# Fitting a minibinder to a mixed hydrophobic and charged site on a *Panicum virgatum* protein

A site that mixes aromatic rings and aliphatic side chains with charged groups poses a double problem: a binder must cover the nonpolar surface without stripping water from charges that it cannot pair. The site considered here, on a phorbol-ester/DAG-type domain-containing protein from *Panicum virgatum*, has this character and is formed largely by loops.

The target sequence, possibly a single domain of the protein: MAGSYLRHFADPHMLQRLQYSCTASHTCDICLSKLAGRVGYRCNTCNLDIHEYCADSYKPTITFFAHPWHTLQLSRIPRSGVGWVCDLCEEKCPPGSLVYRCIDCLFDAHPRCTRRFPQTIRSSLHPEHDLRMVPSSGHVCGACRTGLPVWQYVCGGCKVRFHIACVKSG

The starting minibinder, of 82 residues: GNYIILIIRITKIEEDKYLLEVFYFDEDGEPKEIKKIISKSIAEEVLKLDPTVVRIREVDGIIDLKVVGEAEFLDELLKLIQ

Predicted complex (target, then binder):
């Protein structure tokens, strides 16, 4: 139906459902992955594009273990400003994208980072014990031997530590 | 060296009554929260501490700070507010 529209919390306007062409250059403003060949929702006025799956699965507010004191609200970075930085992965959140932000204080995270990285994981890099995601500093990764960012996976008993990325690639 | 990230919120309740909230993770990675009513003079002393401020926001009588401090900074903060 050409009139397939969605009222969604991410945008004040009705979003039009559409099939993006296989050569489209659009990216999803929630997950930052390609929309080419996918079904999604668009607001031409706000220049917003989101996957059908992302529109359904990302909630307007969440709780997240890396900022447990408050809820995070899915918020759009102004398109005319500078981007923000994800506190979990330390990578950029581009202008116009959506970010989970604490409205009460100072914490921002990519929506994908709130979903991709469990607080506790078992990894082939350290199969003996579970690893827990914790913030810390001044440490070196047990896999690649380079310095660690604030958020890292740690074995509580063994104190071995790893980059989030190193745990994922194994 | 070692540093911690603290989120500090100071809210004016009355002329000489402020709510201090501090959010951080302890050395075991457990989330911690300090919530204490302090005087105006103590609130001013907290704001005079010299940590590396990553971000600051002040709106409607509420001051939010995200700071990076060495472990000694947290000890100094705790001594100040007892």
């Amino acid at each position: 139906m050409a009139g397939s529209y969605l009222r969604h919390f991410a945008d004040p306007h009705m979003l039009q459902r559409l099939q993006y062409s296989c050569t489209a250059s659009h990216t999803c403003d929630i997950c930052l992955s390609k929309l080419a060949g996918r079904v999604g929702y668009r607001c031409n006025t706000c220049n917003l594009d989101i996957h059908e799956y992302c529109a359904d699965s990302y909630k307007p507010t969440i709780t997240f273990f890396a900022h447990p004191w408050h809820t995070l609200q899915l918020s759009r970075i102004p398109r005319s400003g500078v981007g923000w930085v994800c506190d979990l992965c330390e990578e950029k959140c581009p202008p116009g994208s959506l970010v989970y932000r604490c409205i009460d204080c100072l914490f921002d995270a990519h929506p994908r980072c709130t979903r991709r990285f469990p607080q506790t994981i078992r990894s082939s890099l350290h199969p003996e014990h579970d690893l827990r995601m914790v913030p810390s500093s001044g440490h070196v990764c047990g896999a690649c031997r380079t310095g660690l960012p604030v958020w890292q996976y740690v074995c509580g008993g063994c104190k071995v530590r790893f980059h989030i990325a190193c745990v994922k690639s194994g | 060296g070692n540093y911690i990230i603290l989120i500090i919120r100071i809210t004016k309740i009355e002329e000489d009554k402020y709510l201090l909230e501090v959010f951080y993770f302890d050395e075991d990675g457990e989330p911690k929260e300090i919530k204490k009513i302090i005087s105006k003079s103590i609130a001013e002393e907290v704001l005079k501490l010299d940590p590396t401020v990553v971000r600051i926001r002040e709106v409607d009588g509420i001051i939010d700070l995200k700071v990076v401090g060495e472990a000694e900074f947290l000890d100094e903060l705790l001594k100040l507010i007892q």

All structures and changes in binding are computed predictions, not measurements. Each round applies replacements to the reference, meaning the best design so far.

In the starting model, binder Phe23, Phe25 and Pro31 gather around target Trp69, while binder Arg55, Arg57, Asp64 and Lys66 surround target Leu106.

## Round 1: phenylalanine in place of Tyr24, leucine in place of Phe25

At first pass, these replacements seem to hurt predicted binding. Phe25, on the binder's second strand, lies against target Ala66, Pro68, Trp69, Pro135 and Trp151; leucine loses Ala66. Position 24 only grazes target Trp69 either way, so the missing ring at 25 is the likelier cause. The starting design remains the reference.

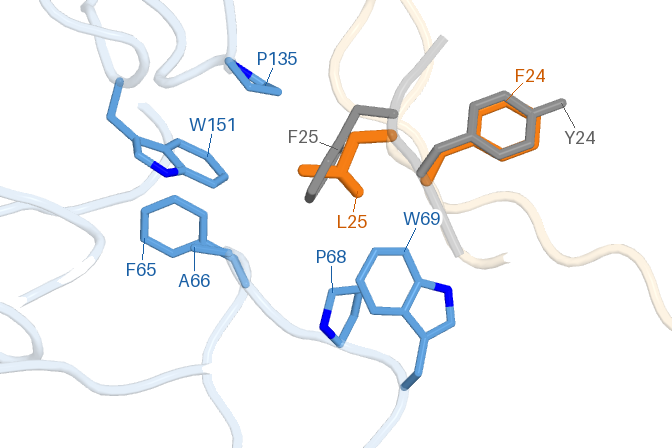
Leu25 and Phe24 near target Pro68, Trp69 and Trp151, with old side chains gray, new ones orange and target residues blue. Dashes in these pictures mark polar contacts in a single prediction; the text follows the consensus of the predictions, so the two can differ.

## Round 2: arginine in place of Lys17, leucine in place of Phe25

In this mutant, modelled target binding is diminished. Position 17, also on the second strand, makes no lasting contact in either form. Leu25 now reaches all of phenylalanine's partners, so the contacts do not explain the loss; a flat ring may simply fit the target's prolines and tryptophans better. Neither replacement is kept.

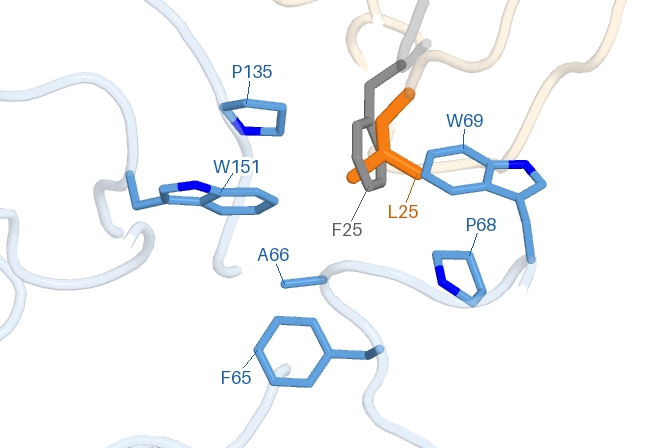
Leucine in place of Phe25, with target Ala66, Pro68, Trp69, Pro135 and Trp151.

## Round 3: phenylalanine in place of Tyr24, valine in place of Phe25, tryptophan in place of Arg55

The net result is much poorer predicted binding, and the variant is discarded. It cannot be placed reliably on the target. Valine plausibly underfills the space at 25, while tryptophan cannot reproduce the salt bridge from fourth-strand Arg55 to target Asp108.

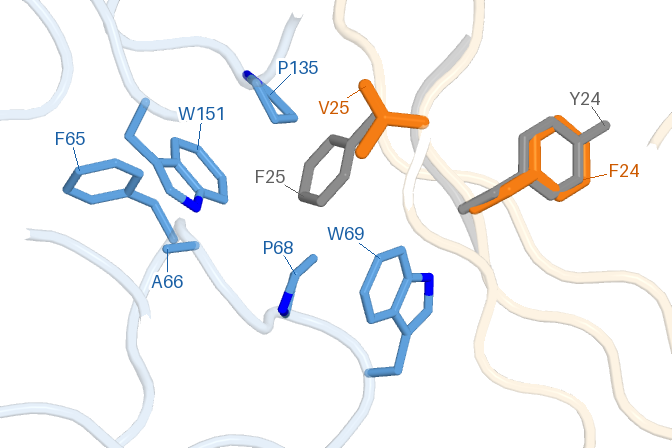
Val25 and Phe24, overlaid on the reference pose, with target Pro68, Trp69 and Trp151.

## Round 4: histidine in place of Phe23, methionine in place of Arg55

On first inspection, this pair appears to weaken computed binding. Second-strand Phe23 rests against target Trp69 and His70, but the smaller, more polar histidine retains only Trp69. Met55 still touches target Leu106 but cannot pair with Asp108. Either loss could contribute, and the reference stands.

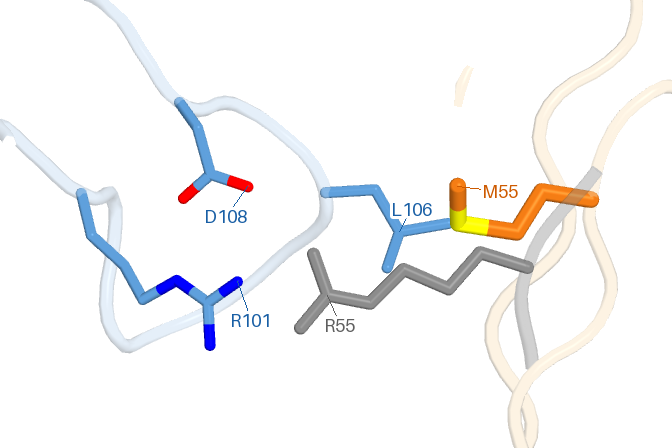
Methionine in place of Arg55, with target Arg101, Leu106 and Asp108.

## Round 5: asparagine in place of Ile7, glutamine in place of Ala71

This mutant shows enhanced predicted binding and becomes the reference. On the first strand, Asn7 touches target Cys105 as isoleucine does, while position 71, in the second helix, has no persistent contact before or after. The contacts leave the gain unexplained, and neither replacement can be credited alone.

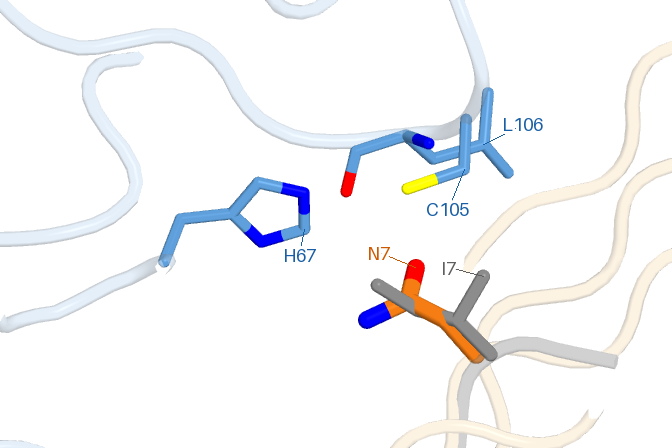
Asparagine in place of Ile7, with target His67, Cys105 and Leu106.

## Round 6: tryptophan in place of Phe23, isoleucine in place of Lys32, asparagine in place of Arg55

On balance, predicted binding is essentially unaffected, so the reference is retained. Trp23 keeps target Trp69 and His70 and adds Cys105. Third-strand position 32 hydrogen-bonds to target Trp69 through its backbone, which isoleucine preserves. Asn55 keeps target Leu106 but gives up the Asp108 salt bridge, suggesting that this bridge is dispensable or compensated here.

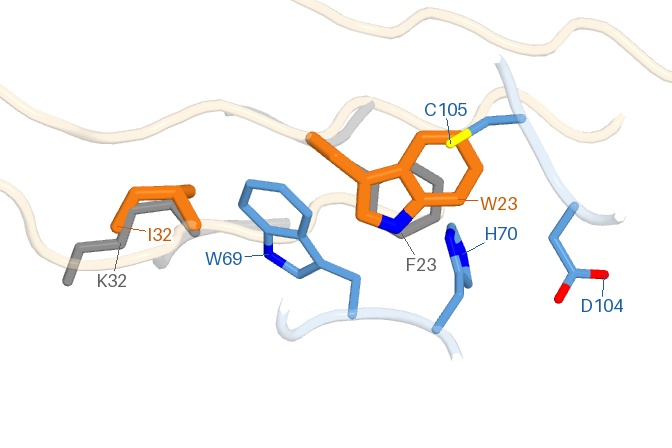
The Trp23 and Ile32 replacements, with target Trp69, His70 and Cys105.

## Round 7: glycine in place of Asn2, valine in place of Lys66

A first reading suggests that these replacements hurt modelled binding. Fifth-strand Lys66 forms a salt bridge with target Asp87 and a hydrogen bond to the Leu106 backbone; valine offers only nonpolar contact with Leu106. Gly2, in the binder's opening loop, loses a hydrogen bond to target His139, and binder Asn7 leaves target Cys105. The lost polar bonds probably matter, and both replacements are dropped.

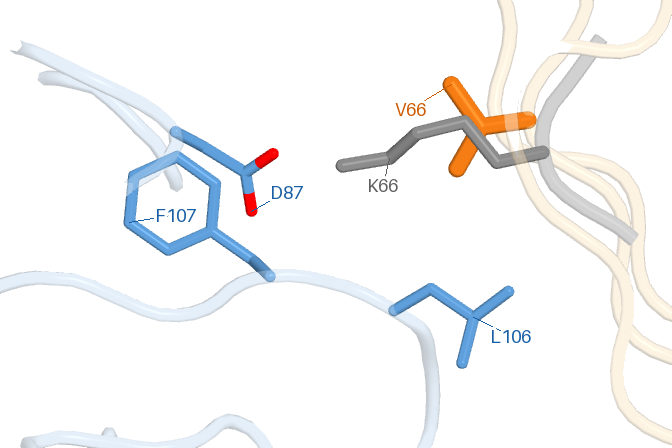
Valine in place of Lys66, with target Asp87, Leu106 and Phe107.

## Round 8: glutamine in place of Arg9, methionine in place of both Phe23 and Phe25

For this mutant, computed target binding is sharply diminished. First-strand Gln9 keeps the hydrogen bond to the backbone of target Asp104 but loses arginine's packing and salt bridge there. Met23 retains its partners and adds target Cys105, whereas Met25 loses target Trp151. Flexible chains may substitute poorly for rigid rings. Nothing is carried forward.

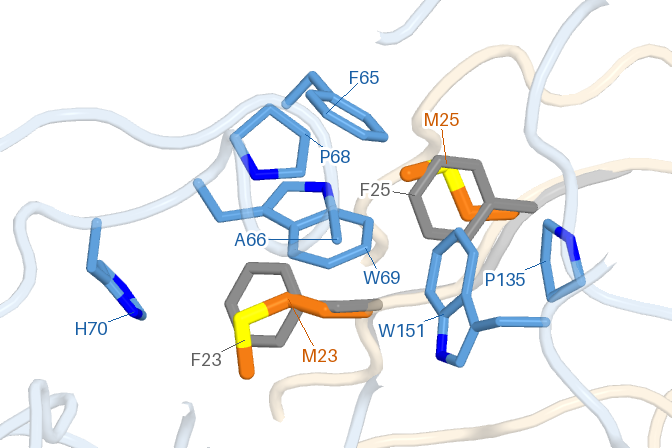
The Met23 and Met25 replacements, with target Trp69, His70, Pro135 and Trp151.

## Round 9: arginine in place of Tyr24, tyrosine in place of Arg57

The upshot is far poorer predicted binding, with no dependable model of the complex. In the reference, which stands, Tyr24 only brushes target Trp69, while fourth-strand Arg57 lies against target Leu106 near Arg101. Removing that possible charge repulsion does not rescue the pair, and the cause of the loss remains uncertain.

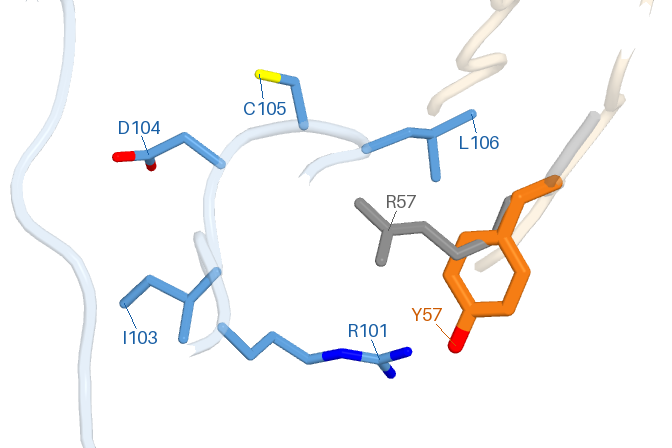
Tyrosine in place of Arg57, overlaid on the reference pose, with target Arg101, Cys105 and Leu106.

## Round 10: histidine in place of Asn2, glutamine in place of Glu33, proline in place of Arg57

At first sight, this set seems to impair predicted binding. His2 loses the hydrogen bond to target His139 and Pro57 loses target Leu106, although third-strand Gln33 settles more closely against target Trp69. Proline, lacking an amide hydrogen, may also disturb its strand. The set is not adopted.

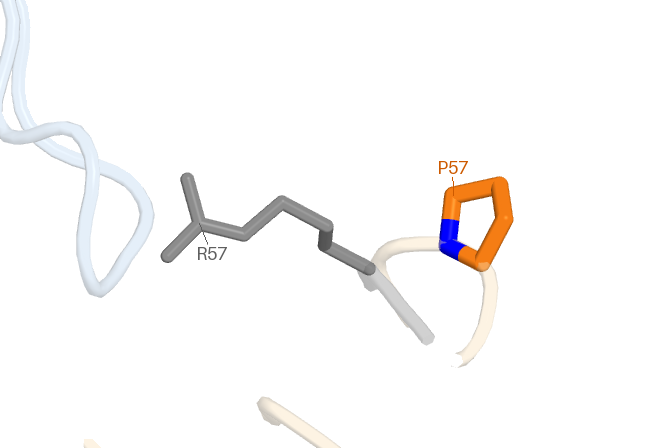
Proline in place of Arg57, with the old binder overlaid on the new pose and no target residue near enough to draw.

## Round 11: lysine in place of Arg9, tyrosine in place of Phe23, alanine in place of Val68

The mutant's modelled target binding is enhanced, and all these replacements enter the reference. Tyr23 preserves the ring contacts with target Trp69 and His70 and adds a hydrogen bond to His70. Lys9 keeps only the bond to the backbone of target Asp104, and fifth-strand position 68 has no stable contact either way. Tyrosine's hydroxyl is an attractive explanation, although it is not tested alone.

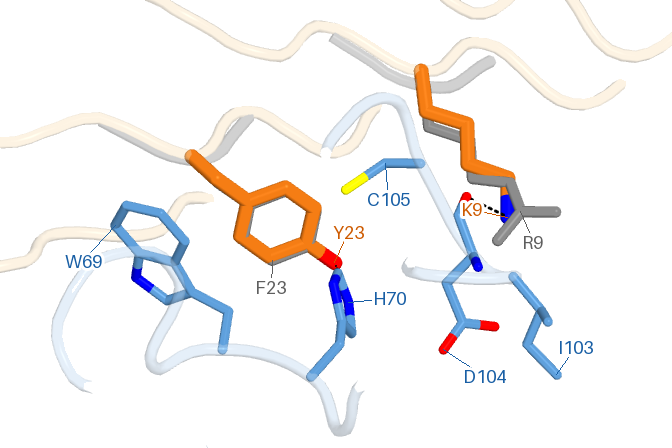
The Tyr23 and Lys9 replacements, with target Trp69, His70 and Asp104.

## Round 12: isoleucine in place of Tyr3, glutamate in place of Asp64

Overall, computed binding is about the same, and the reference is unchanged. Loop residue Tyr3 skims target Ser136 and Ser137, whereas isoleucine bonds to the former through its backbone and rests against the latter. Fifth-strand Glu64 keeps aspartate's charge and its contact with target Leu106. The added loop contacts bring no evident advantage.

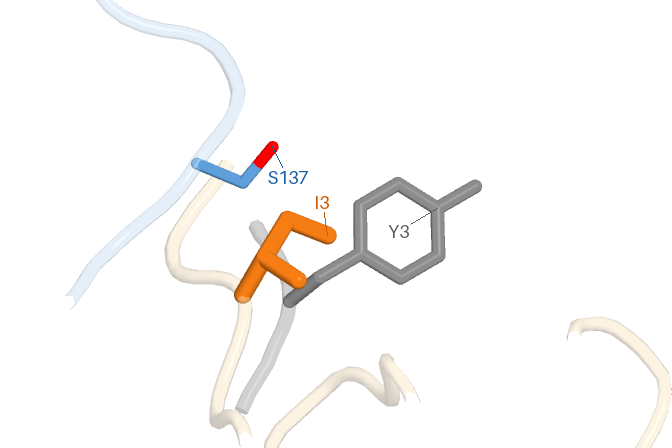
Isoleucine in place of Tyr3, with target Ser137.

## Round 13: histidine in place of Lys9, aspartate in place of Gly29, valine in place of Arg57

An initial look indicates that these replacements greatly weaken predicted binding. His9 still bonds to target Asp104, and third-strand Asp29 gains a salt bridge with target Arg132 and contact with Val134. Val57, however, loses arginine's hydrogen bond to the backbone of target Cys105. Binder Phe25 also leaves target Ala66, and binder Arg55 and Lys66 lose polar bonds to target Asp108 and Leu106, respectively. This wider loosening probably outweighs the gains, and the variant is set aside.

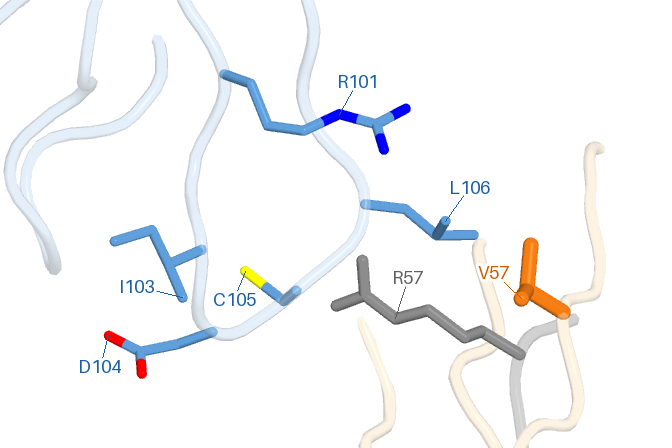
Valine in place of Arg57, with target Arg101, Cys105 and Leu106.

## Round 14: glutamate in place of Asn2, tyrosine in place of Asn7

This mutant has diminished predicted binding and is not retained. Position 2 stays marginal, while Tyr7 extends beyond target Cys105 to His67, Trp69, Leu106 and Phe107. Binder Tyr3 and Lys9 gain polar contacts, but Arg55 loses a salt bridge to target Asp87 and Lys66 its bond to target Leu106. The ring may gain contact by displacing its neighbours.

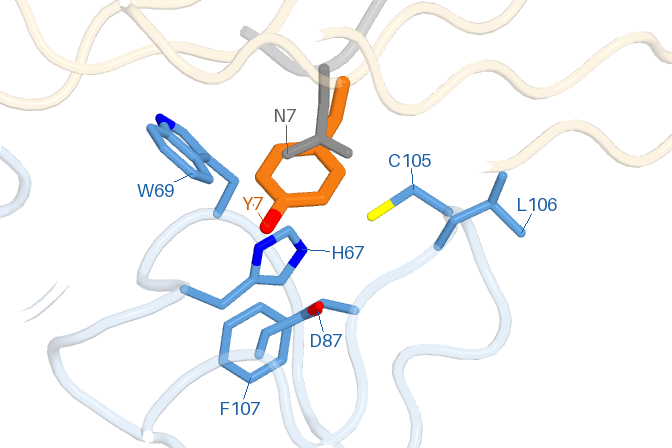
Tyrosine in place of Asn7, with target His67, Trp69, Cys105, Leu106 and Phe107.

## Round 15: valine in place of Arg57, phenylalanine in place of Asp64

In sum, modelled binding is much poorer, and the reference holds. Phe64 reaches target Cys105 as well as Leu106, but Val57 loses steady contact altogether, and binder Arg55 and Lys66 no longer pack against target Leu106. Added hydrophobicity apparently cannot replace the arrangement of long side chains around that leucine.

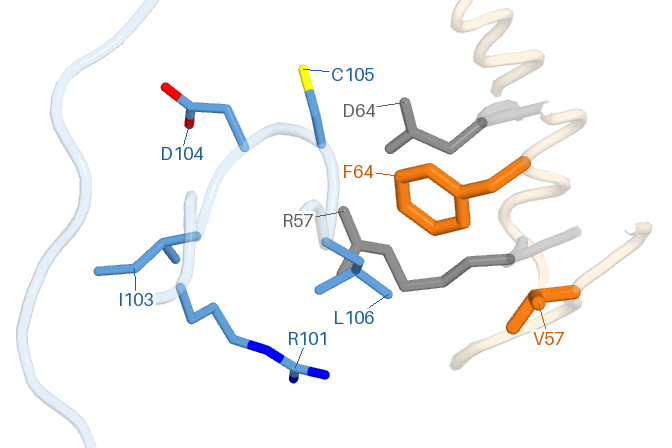
The Phe64 and Val57 replacements, with target Arg101, Cys105 and Leu106.

## Round 16: tryptophan in place of Asn7, asparagine in place of Glu30, tyrosine in place of Glu33

On a first assessment, this combination seems to hurt computed binding severely. Trp7 trades target Cys105 for Trp69 and a hydrogen bond to the Leu106 backbone, while binder Lys66 loses its own bond there, again suggesting crowding. On the third strand, Asn30 forfeits the salt bridge to target Arg132, and Tyr33 scarcely reaches target Trp69. None is kept.

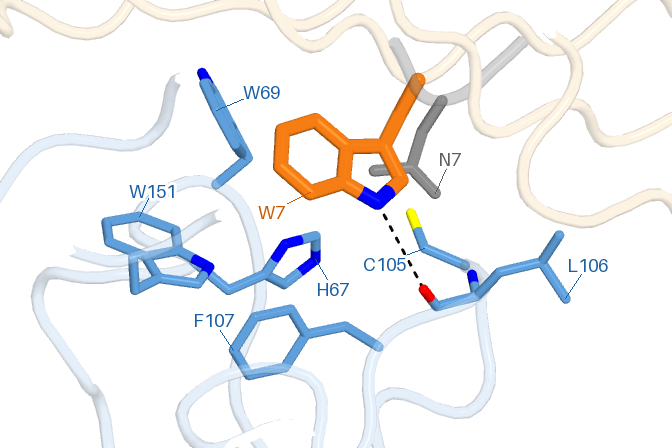
Tryptophan in place of Asn7, with target Trp69, Cys105 and Leu106.

## Round 17: alanine in place of Asn2, glutamate in place of Tyr23, lysine in place of Pro31

Predicted target binding of this mutant is greatly diminished, and no reliable pose emerges. Asn2 is peripheral in the reference, but Tyr23 covers target Trp69 and His70, and third-strand Pro31 covers target Pro68 and Trp69. Placing charges against these rings probably carries a desolvation cost. The variant is rejected.

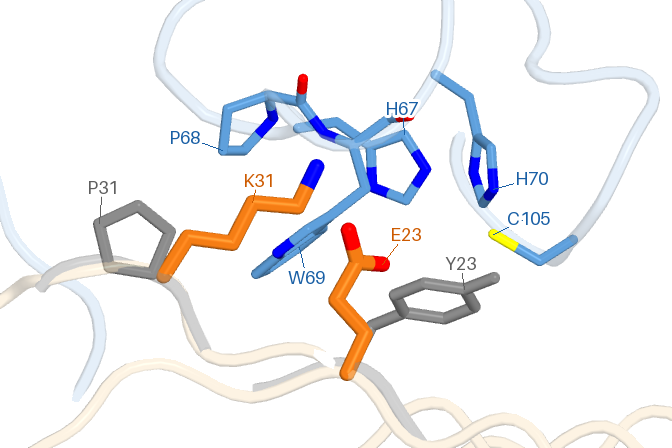
Glu23 and Lys31, overlaid on the reference pose, with target Pro68, Trp69 and His70.

## The resulting design

The best design comes from round 11 and is predicted to bind far better than the start. It carries the replacements Asn7, Lys9, Tyr23, Ala68 and Gln71.

Its sequence: GNYIILNIKITKIEEDKYLLEVYYFDEDGEPKEIKKIISKSIAEEVLKLDPTVVRIREVDGIIDLKVAGEQEFLDELLKLIQ

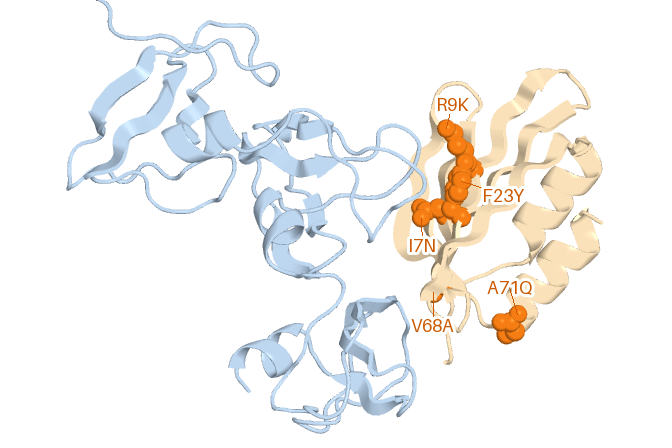
The whole final complex, with the target pale blue, the binder pale orange and side chains differing from the start as orange spheres.

## What the target asks of a binder

Because replacements arrive in groups, preferences at single positions are inferences. Around target Trp69, the predictions favor aromatic binder residues: phenylalanine at 25, reaching target Pro135 and Trp151, and tyrosine at 23, bonding to target His70, although tryptophan appears tolerated at 23. Binder Pro31 and the backbone at 32 complete this patch, with Glu30 pairing with target Arg132.

Around target Leu106, they favor long, basic side chains that both pack and donate hydrogen bonds: binder Arg57 to the backbone of target Cys105, and binder Lys66 to target Asp87 and the Leu106 backbone. Binder Arg55 adds salt bridges but seems more negotiable, while position 7 is best kept compact and position 64 acidic.

The predictions argue against aliphatic or charged substitutes for the rings at 23 and 25, bulky rings at 7 or 64, and removal of Arg57 or Lys66. New contacts appear to offer little when they disturb the polar bonds around target Leu106.